Reading an antibody interface with a Sulfolobaceae esterase

The target is an esterase from the Sulfolobaceae, a family of heat-loving archaea, and the sequence used may be just one domain of it. The site combines helices, loops and the edge of a strand, with charged side chains lying among aromatic ones. The binder is an antibody Fv, made of a VH and a VL domain.

Target sequence: MMEEDFNNLLYKNEALFRFMGIKFTKVEKGYAEVTLDYKEELTRIGGMLHGAIIFASMDYAGSYAVKSLGVKDAFTIQFNILFMKQMKEQPFKFVARVIRHTRKYAYVEIEAYSKGELSAKGSGVWHIINDKE

Starting design: VH: EVQLVQSGRGLVRPGGSLRLSCAASGFTLGSYAMSWVRQGPGMGLEWVSTIFRRTGRAYYVDSVKGRFTISRDNSKDTLFLHMTSLRAEDTAVYYCAKMAVDPYPNRYSDSWGQGTLVTVSS VL: DIVMTQSPSTLSASVGDRVTITCRASQSIYDELAWYQQKPGKAPKLLMYKASELHTGVPSRFSGSGSGTEFTLTISSLQTDDFATYYCQKTSGPPYTFGPGTKVEIK

Predicted structure:
């Protein structure tokens, strides 16, 4: 339900989302799962996903994990990624969890998987925008 | 003119091996993703495999993983499907297809070979 | 994996009829769908891509619509050349799964 609403909104409004072929597969309060299909345009020389694509996928997952808390909007302030293994084989899955949040900030951890194997780990801080101020 | 000309029919026993070929003309084969699609007797189309142009990455339908290998020889503009451990359910007409380049990374098949009948029977 | 279905499996129609064929995906594929026409003993031929974009050289009586999980192919006025089997295909990434087909027959 929430994931279907996010997918429709983003596909309609964000060319990057459409180009990447990202799909939210599960969204709960403070949690999001994202997948993408293999597309040659998303790979670097050597056939693995570009680091930028891995970042963008994690950022989508993290941002909408934060938005699933019911906030008006959220913006990435800081993000750190450790690339541990090349991401060559489907399925590509990105899992974001809000670990802690205040009224203004959320700390999120994100894991990336290739063929079920943990391949990258990220963490970051989002600025939360609430309309009631 | 874009053309894909496939190898002739094959008859193979279960457990046997066969290599299909598909010769391209009118375009540079290595510049496009290429697919094999099969159609069993009285059945619909089933995607079998795709090889991507830039990476050479190949993907397969689950039922053929570990048994079939898609490859190409760009110097001869020829696509191949190497089939091993063949089963009766692999009996089909096998088509090769050229996949179009699209601004979205969308892969649809805009040119097709004539088909090659592969019969797997004892 | 995303399952593709089509309805009806067989359709009987007369020349001049308006024909509508439905394709469904088990999960959203956005607009990443192609339509193909196949006549007996022949290779398939591309009709449409991105759900609604007509392939070069395909007659304008063919049109497509839909997004997400439900798609239609429409032939506005059926011609004798249009009696064939029609397949949809998910084109977003591997697996590039086909629907089971819809056969359009003479009534």
């Amino acid at each position: 339900m929430m994931e279907e609403d996010f997918n429709n909104l983003l596909y309609k409004n964000e060319a990057l989302f459409r180009f990447m072929g990202i799909k939210f597969t599960k969204v709960e309060k403070g949690y999001a799962e994202v997948t993408l299909d293999y597309k040659e345009e998303l790979t670097r020389i050597g056939g693995m996903l570009h680091g930028a694509i891995i970042f963008a996928s994690m950022d989508y997952a993290g941002s909408y994990a934060v938005k699933s808390l019911g906030v008006k909007d959220a913006f990435t302030i800081q993000f750190n990624i450790l690339f541990m293994k090349q991401m060559k084989e489907q399925p590509f899955k990105f899992v974001a969890r809000v670990i802690r949040h205040t009224r203004k900030y959320a700390y999120v951890e994100i894991e990336a998987y290739s063929k079920g194997e943990l391949s990258a780990k990220g963490s970051g801080v989002w600025h939360i925008i609430n309309d009631k101020e | 003119e874009v053309q894909l000309v496939q190898s002739g029919r094959g008859l193979v026993r279960p457990g046997g091996s066969l290599r299909l070929s598909c010769a391209a003309s009118g375009f540079t084969l290595g510049s496009y993703a290429m697919s094999w699609v099969r159609q069993g007797p009285g059945m619909g189309l089933e995607w079998v495999s795709t090889i991507f142009r830039r990476t050479g990455r190949a993907y397969y339908v689950d039922s053929v993983k570990g048994r079939f290998t898609i490859s190409r020889d760009n110097s001869k503009d020829t696509l191949f499907l190497h089939m091993t451990s063949l089963r009766a359910e692999d009996t089909a007409v096998y088509y090769c297809a050229k996949m179009a380049v699209d601004p979205y990374p969308n892969r649809y098949s805009d040119s097709w070979g004539q088909g090659t009948l592969v019969t797997v029977s004892s | 994996d995303i399952v593709m279905t089509q309805s009806p499996s067989t359709l009987s129609a007369s020349v001049g009829d308006r024909v509508t064929i439905t394709c469904r995906a088990s999960q959203s594929i956005y607009d990443e769908l192609a339509w193909y026409q196949q006549k007996p003993g022949k290779a398939p031929k591309l009709l449409m891509y991105k759900a609604s974009e007509l392939h070069t050289g395909v007659p304008s009586r063919f049109s497509g619509s839909g997004s997400g999980t439900e798609f239609t192919l429409t032939i506005s006025s059926l011609q004798t050349d249009d009696f064939a089997t029609y397949y949809c295909q998910k084109t977003s990434g591997p697996p590039y799964t086909f629907g089971p087909g819809t056969k359009v027959e003479i009534k």

Nobody has measured binding here; every structure and outcome comes from computational prediction. Numbering runs sequentially along each chain, without an antibody scheme. Binder residues always carry VH or VL, and all others belong to the target.

At the start, VH faces mainly the stretch from Y38 to T43 and the loop from K88 to Q90. VL meets N7, Y11 and K23, and also reaches D37 to K39. Each candidate is made from the working design, the best so far, and compared with it.

1. Gain, loss or no change from VH R107→Y? This CDR-H3 arginine forms a salt bridge with E41. Prediction: gain. The tyrosine hydrogen-bonds to E41, while elsewhere VL K90 loses its salt bridge to D37. The glutamate evidently does not need a charged partner here, and a stiffer side chain with a hydroxyl at its tip may fit more neatly. The mutation enters the working design.

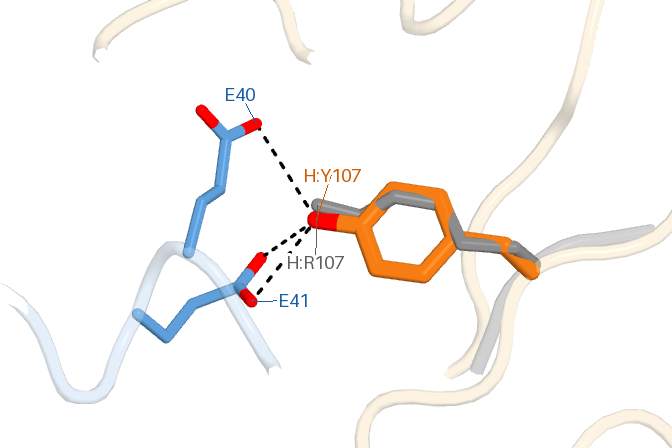
VH R107→Y beside E40 and E41, with the old side chain in gray, the new one in orange and target residues in blue. Dashes in these pictures mark polar contacts in a single prediction; the text goes by what most predictions agree on, which may be fewer bonds.

2. If we introduce VH T55→S, should we expect the binder to improve? In CDR-H2, this threonine hydrogen-bonds to Y38, rests against G47 and bonds to E40 through its backbone. Prediction: yes, improvement expected. Serine retains only the backbone bond, so the contacts do not explain the gain. Shedding a methyl group may let the loop settle more comfortably. The serine is carried forward.

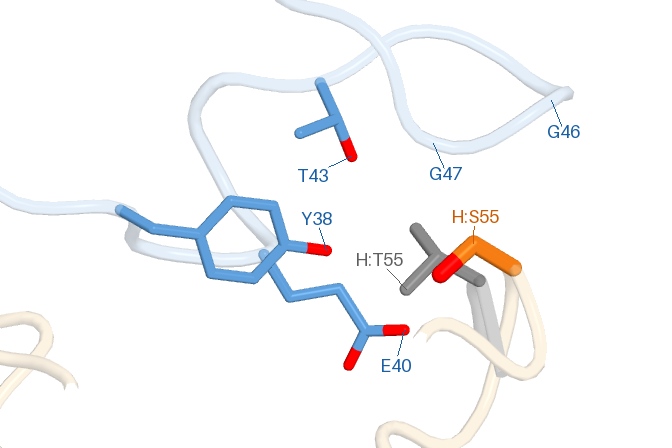
VH T55→S with target residues Y38, E40, T43, G46 and G47.

3. Is complex formation favoured or disfavoured by VL S28→Q? The CDR-L1 serine meets K23 through a backbone hydrogen bond. Prediction: favoured. Glutamine lies against K23 and hydrogen-bonds to E4 and N8, and nearby VL Y30 gains a bond to N7. The longer side chain probably helps by carrying an amide, both donor and acceptor, out to a helix that serine cannot reach. It joins the working design.

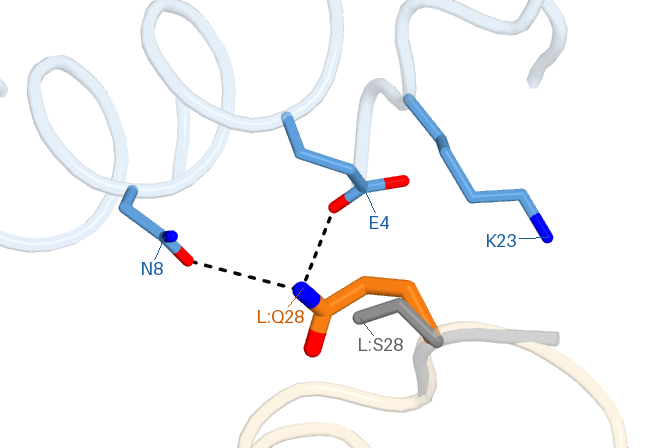
VL S28→Q with target residues E4, N8 and K23.

4. Could VL S92→G give the binder a tighter hold on the target? This CDR-L3 serine hydrogen-bonds to D37, and its backbone bonds to K39. Prediction: no, the hold stays similar. Glycine keeps the backbone bond but cannot engage D37. VL K90 regains its salt bridge to that aspartate, although the like-charged VL E32 also comes close to it. Around K23, VL Y30 gains contact and VL Q27 loses its bond. These shifts may roughly cancel, and the serine stays.

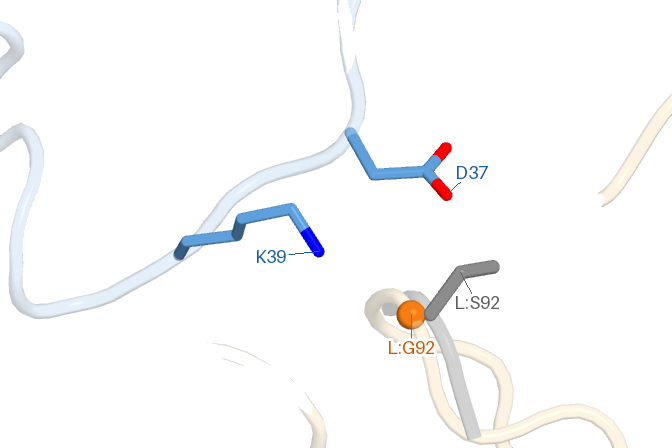
VL S92→G with target residues D37 and K39.

5. Does VH Y107→W do anything to binding at all? The tyrosine now sits against K39 and hydrogen-bonds to E41 and the backbone of E40. Prediction: yes, it weakens it. Tryptophan only grazes E40 and E41. Its larger ring system lacks the hydroxyl and probably cannot place its own donor as well, so being aromatic seems insufficient. The tyrosine remains.

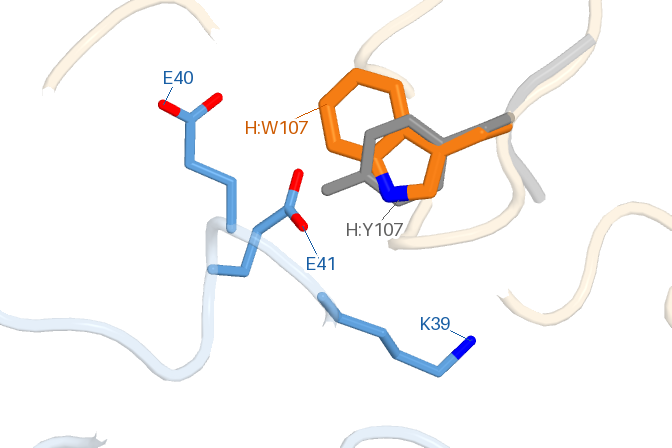
VH Y107→W with target residues K39, E40 and E41.

6. Gain, loss or no change from VL S92→L? We return to the serine that bonds to D37 and, through its backbone, K39. Prediction: loss. Leucine gives up those bonds and leans on G21. VL Y30 picks up contact with K23, but VL Q28 stops packing there, and the salt bridge from VH R57 to E89 goes. Since glycine is tolerated, the likely trouble is hydrophobic bulk in a tight polar spot, more than the missing hydroxyl. The candidate is set aside.

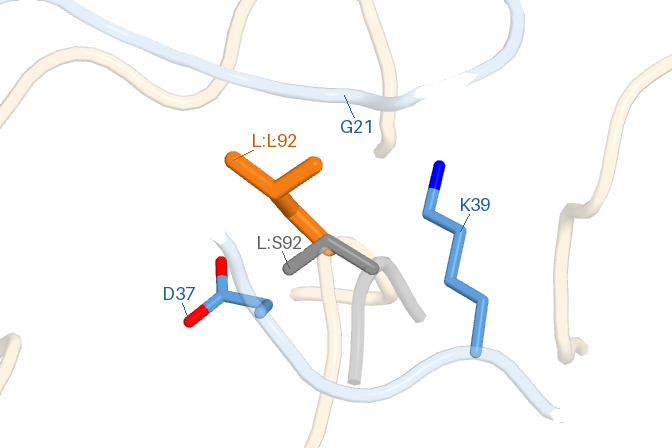
VL S92→L with target residues G21, D37 and K39.

7. Should we expect the binder to improve with VH R53→T? In the working design, this CDR-H2 arginine forms salt bridges with E40 and E41, packs against E40 and bonds to it through the backbone. Prediction: no, expect a decline. Threonine keeps the backbone bond and adds a side-chain bond to E40, but the salt bridges vanish, as does the link from VH R57 to E89. Lost charge pairing may contribute, though a short, branched residue could also simply suit this loop poorly. The working design is unchanged.

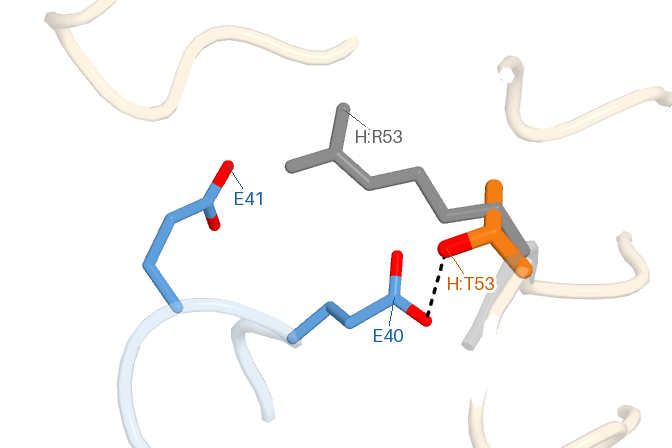
VH R53→T with target residues E40 and E41.

8. Does VL Y30→K favour or disfavour the complex? The CDR-L1 tyrosine nestles against N7 and Y11, hydrogen-bonding to N7 and the backbone of I22. Prediction: strongly disfavoured. Lysine still touches Y11 and bonds to the backbones of G21 and I22, but it leaves N7. VL D31 no longer packs against Y11, VH R53 loses E41, and VL E32 approaches the like charge of D37. A thin, flexible chain probably cannot fill the space of a flat ring, and its charge may be costly to bury. The tyrosine is retained.

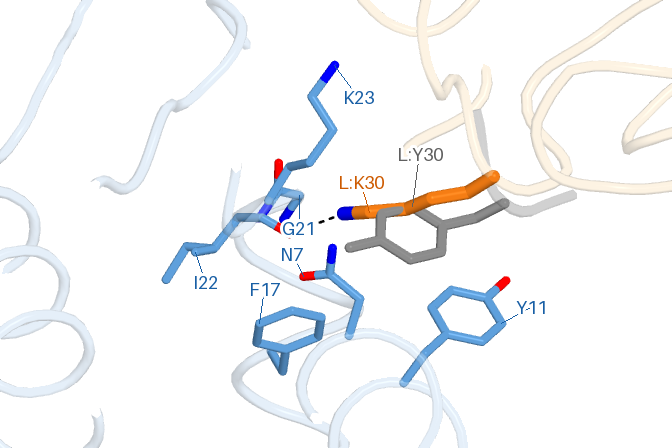
VL Y30→K with target residues N7, Y11, F17, G21, I22 and K23.

9. Could VH R53→H + VL P94→V tighten the hold? The arginine pairs with E40 and E41, while the CDR-L3 proline rests on Y38 and makes a backbone bond to Q90. Prediction: no, the hold stays about the same. Histidine merely packs against E40, and valine keeps Q90 but leaves Y38. VH S55 gains hydrogen bonds to Y38 and E40, and VH R57 settles against G47 while losing E89. The salt bridge from VL E32 to K39 also goes. Gains and losses may balance, but we cannot separate the mutations' effects. Neither is adopted here.

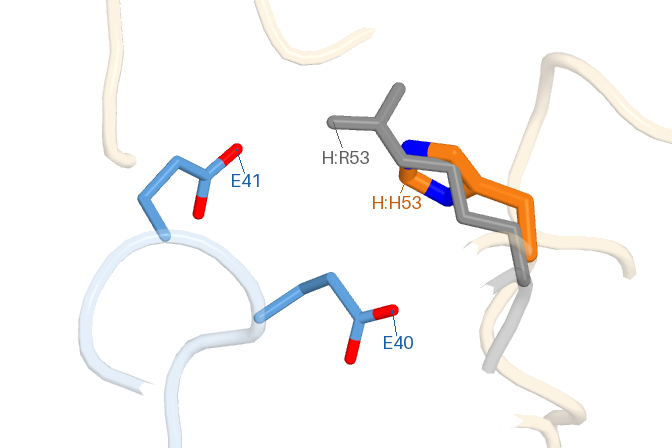
VH R53→H with target residues E40 and E41.

10. Does VL D31→E make any difference to binding? This CDR-L1 aspartate lies against Y11 and hydrogen-bonds to it. Prediction: not really, it is neutral. Glutamate keeps the packing without the hydrogen bond, and VH R53 loses its salt bridge to E41. The bond to Y11 appears dispensable as long as a similar side chain covers the ring. The aspartate stays.

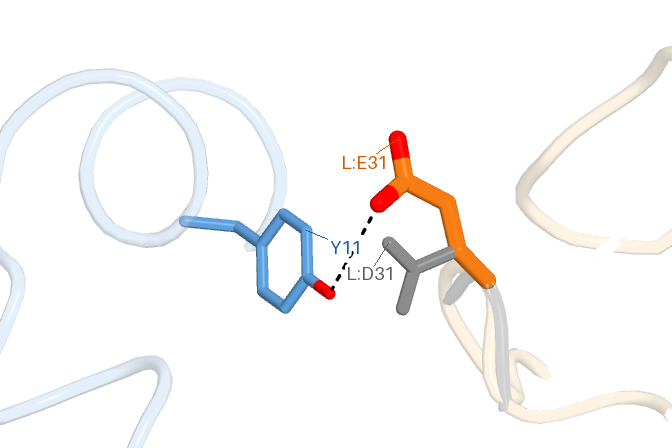
VL D31→E with target residue Y11.

11. Gain, loss or no change from VH F52→L? The CDR-H2 phenylalanine packs against Y38 and E40. Prediction: a large loss. Leucine touches the same residues, and VL Y30 gains contact with K23. However, VH R53 loses its salt bridge to E40, VL Q27 its bond to K23, and VL S92 its backbone bond to K39. The local contacts do not explain so large a drop. Perhaps the broad, rigid ring sets the position of the whole Fv in a way leucine cannot. The phenylalanine is kept.

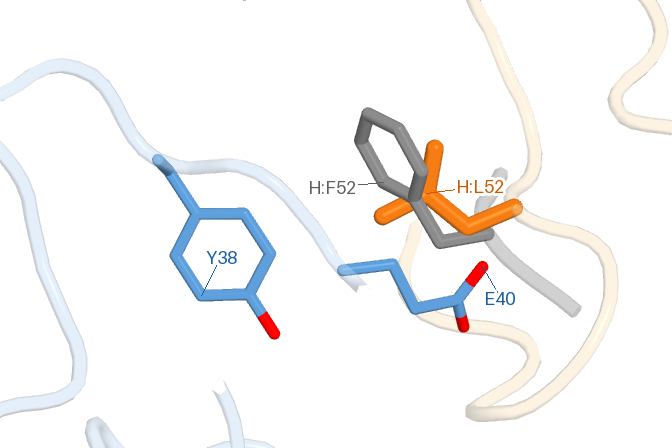
VH F52→L with target residues Y38 and E40.

12. If we introduce VH R54→K, should the binder improve? This CDR-H2 arginine lies along E40 and hydrogen-bonds to E40 and T43, including their backbones. Prediction: no, expect no meaningful change. Lysine keeps the packing and its own backbone bond to E40 but lets go of T43, and VH R53 loses E41. A long, positive side chain beside E40 seems to suffice without arginine's extra bonds. The working design stands.

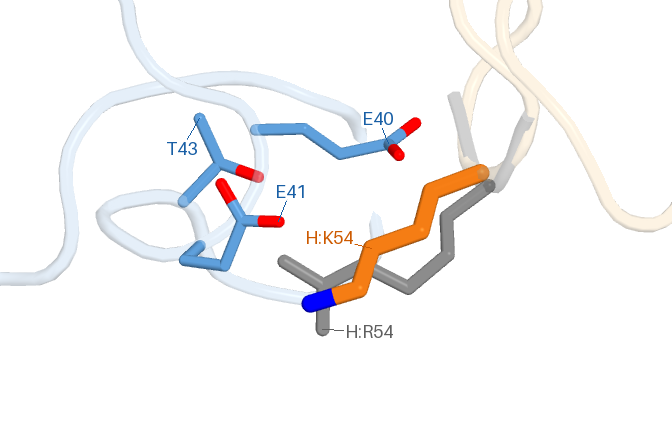
VH R54→K with target residues E40, E41 and T43.

13. Is the complex favoured or disfavoured by VH Y104→R + VL Y30→G? The CDR-H3 tyrosine now only brushes F19, whereas VL Y30 engages N7, Y11 and the backbone of I22. Prediction: disfavoured. The new arginine presses against R18, positive beside positive, and glycine scarcely reaches Y11. VL K90 regains D37, while VL Q27 loses K23. Repulsion and the missing ring are both plausible causes, and this pair cannot tell them apart. Both tyrosines remain.

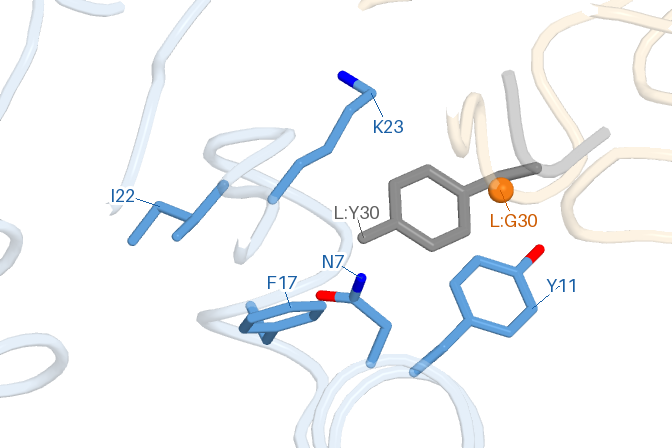
VL Y30→G with target residues N7, Y11, F17, I22 and K23.

14. Could VH R53→H + VL E32→S give a tighter hold? The arginine forms salt bridges with E40 and E41, and the CDR-L1 glutamate forms one with K39. Prediction: yes, a tighter hold. Histidine makes only glancing contact with E40, and serine has no stable partner on the target. As in candidate 9, VH S55 bonds to Y38 and E40, and VH R57 gains G47 while losing E89. VL S92 loses its backbone bond to K39. The shared rearrangement suggests that histidine lets CDR-H2 reseat, and removing the glutamate may ease repulsion near D37. Neither mutation is tested alone, so the credit goes to the pair, which is carried forward.

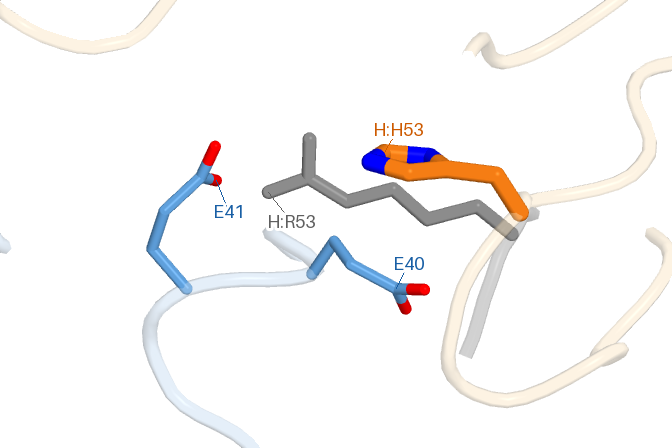
VH R53→H with target residues E40 and E41.

The best design overall is candidate 14, carrying VH R53→H + VH T55→S + VH R107→Y + VL S28→Q + VL E32→S. It is predicted to be far better than the start, and its interface is modelled with confidence.

Final design: VH: EVQLVQSGRGLVRPGGSLRLSCAASGFTLGSYAMSWVRQGPGMGLEWVSTIFHRSGRAYYVDSVKGRFTISRDNSKDTLFLHMTSLRAEDTAVYYCAKMAVDPYPNYYSDSWGQGTLVTVSS VL: DIVMTQSPSTLSASVGDRVTITCRASQQIYDSLAWYQQKPGKAPKLLMYKASELHTGVPSRFSGSGSGTEFTLTISSLQTDDFATYYCQKTSGPPYTFGPGTKVEIK

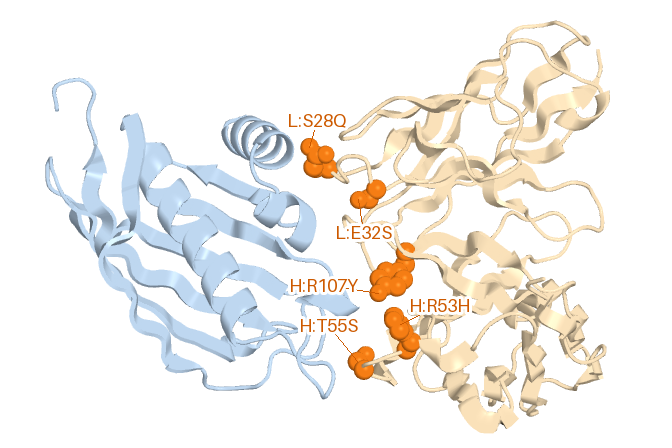
The whole final complex, with the target in pale blue, the binder in pale orange and side chains that differ from the start as orange spheres.

So what does this target want? The predictions favour aromatic rings in key places: phenylalanine at VH 52 against Y38 and E40, tyrosine at VL 30 against N7, Y11 and F17, and tyrosine at VH 107 offering its hydroxyl to E41. Around them they favour serine at VH 55, glutamine at VL 28 reaching towards E4, and a small residue at VL 92. Either arginine or lysine serves at VH 54, and either aspartate or glutamate at VL 31. VH R57, VH Y59 and VH P105 also carry the modelled interface, along Y38 to E41 and K88 to Q90, but are never varied.

The predictions argue against leucine at VH 52 or VL 92, lysine at VL 30, tryptophan at VH 107 and threonine at VH 53. Charged as the site is, they do not reward every salt bridge: histidine at VH 53 together with serine at VL 32 is favoured over the charged originals. Shape and well-placed hydrogen bonds appear to matter more than matching each charge.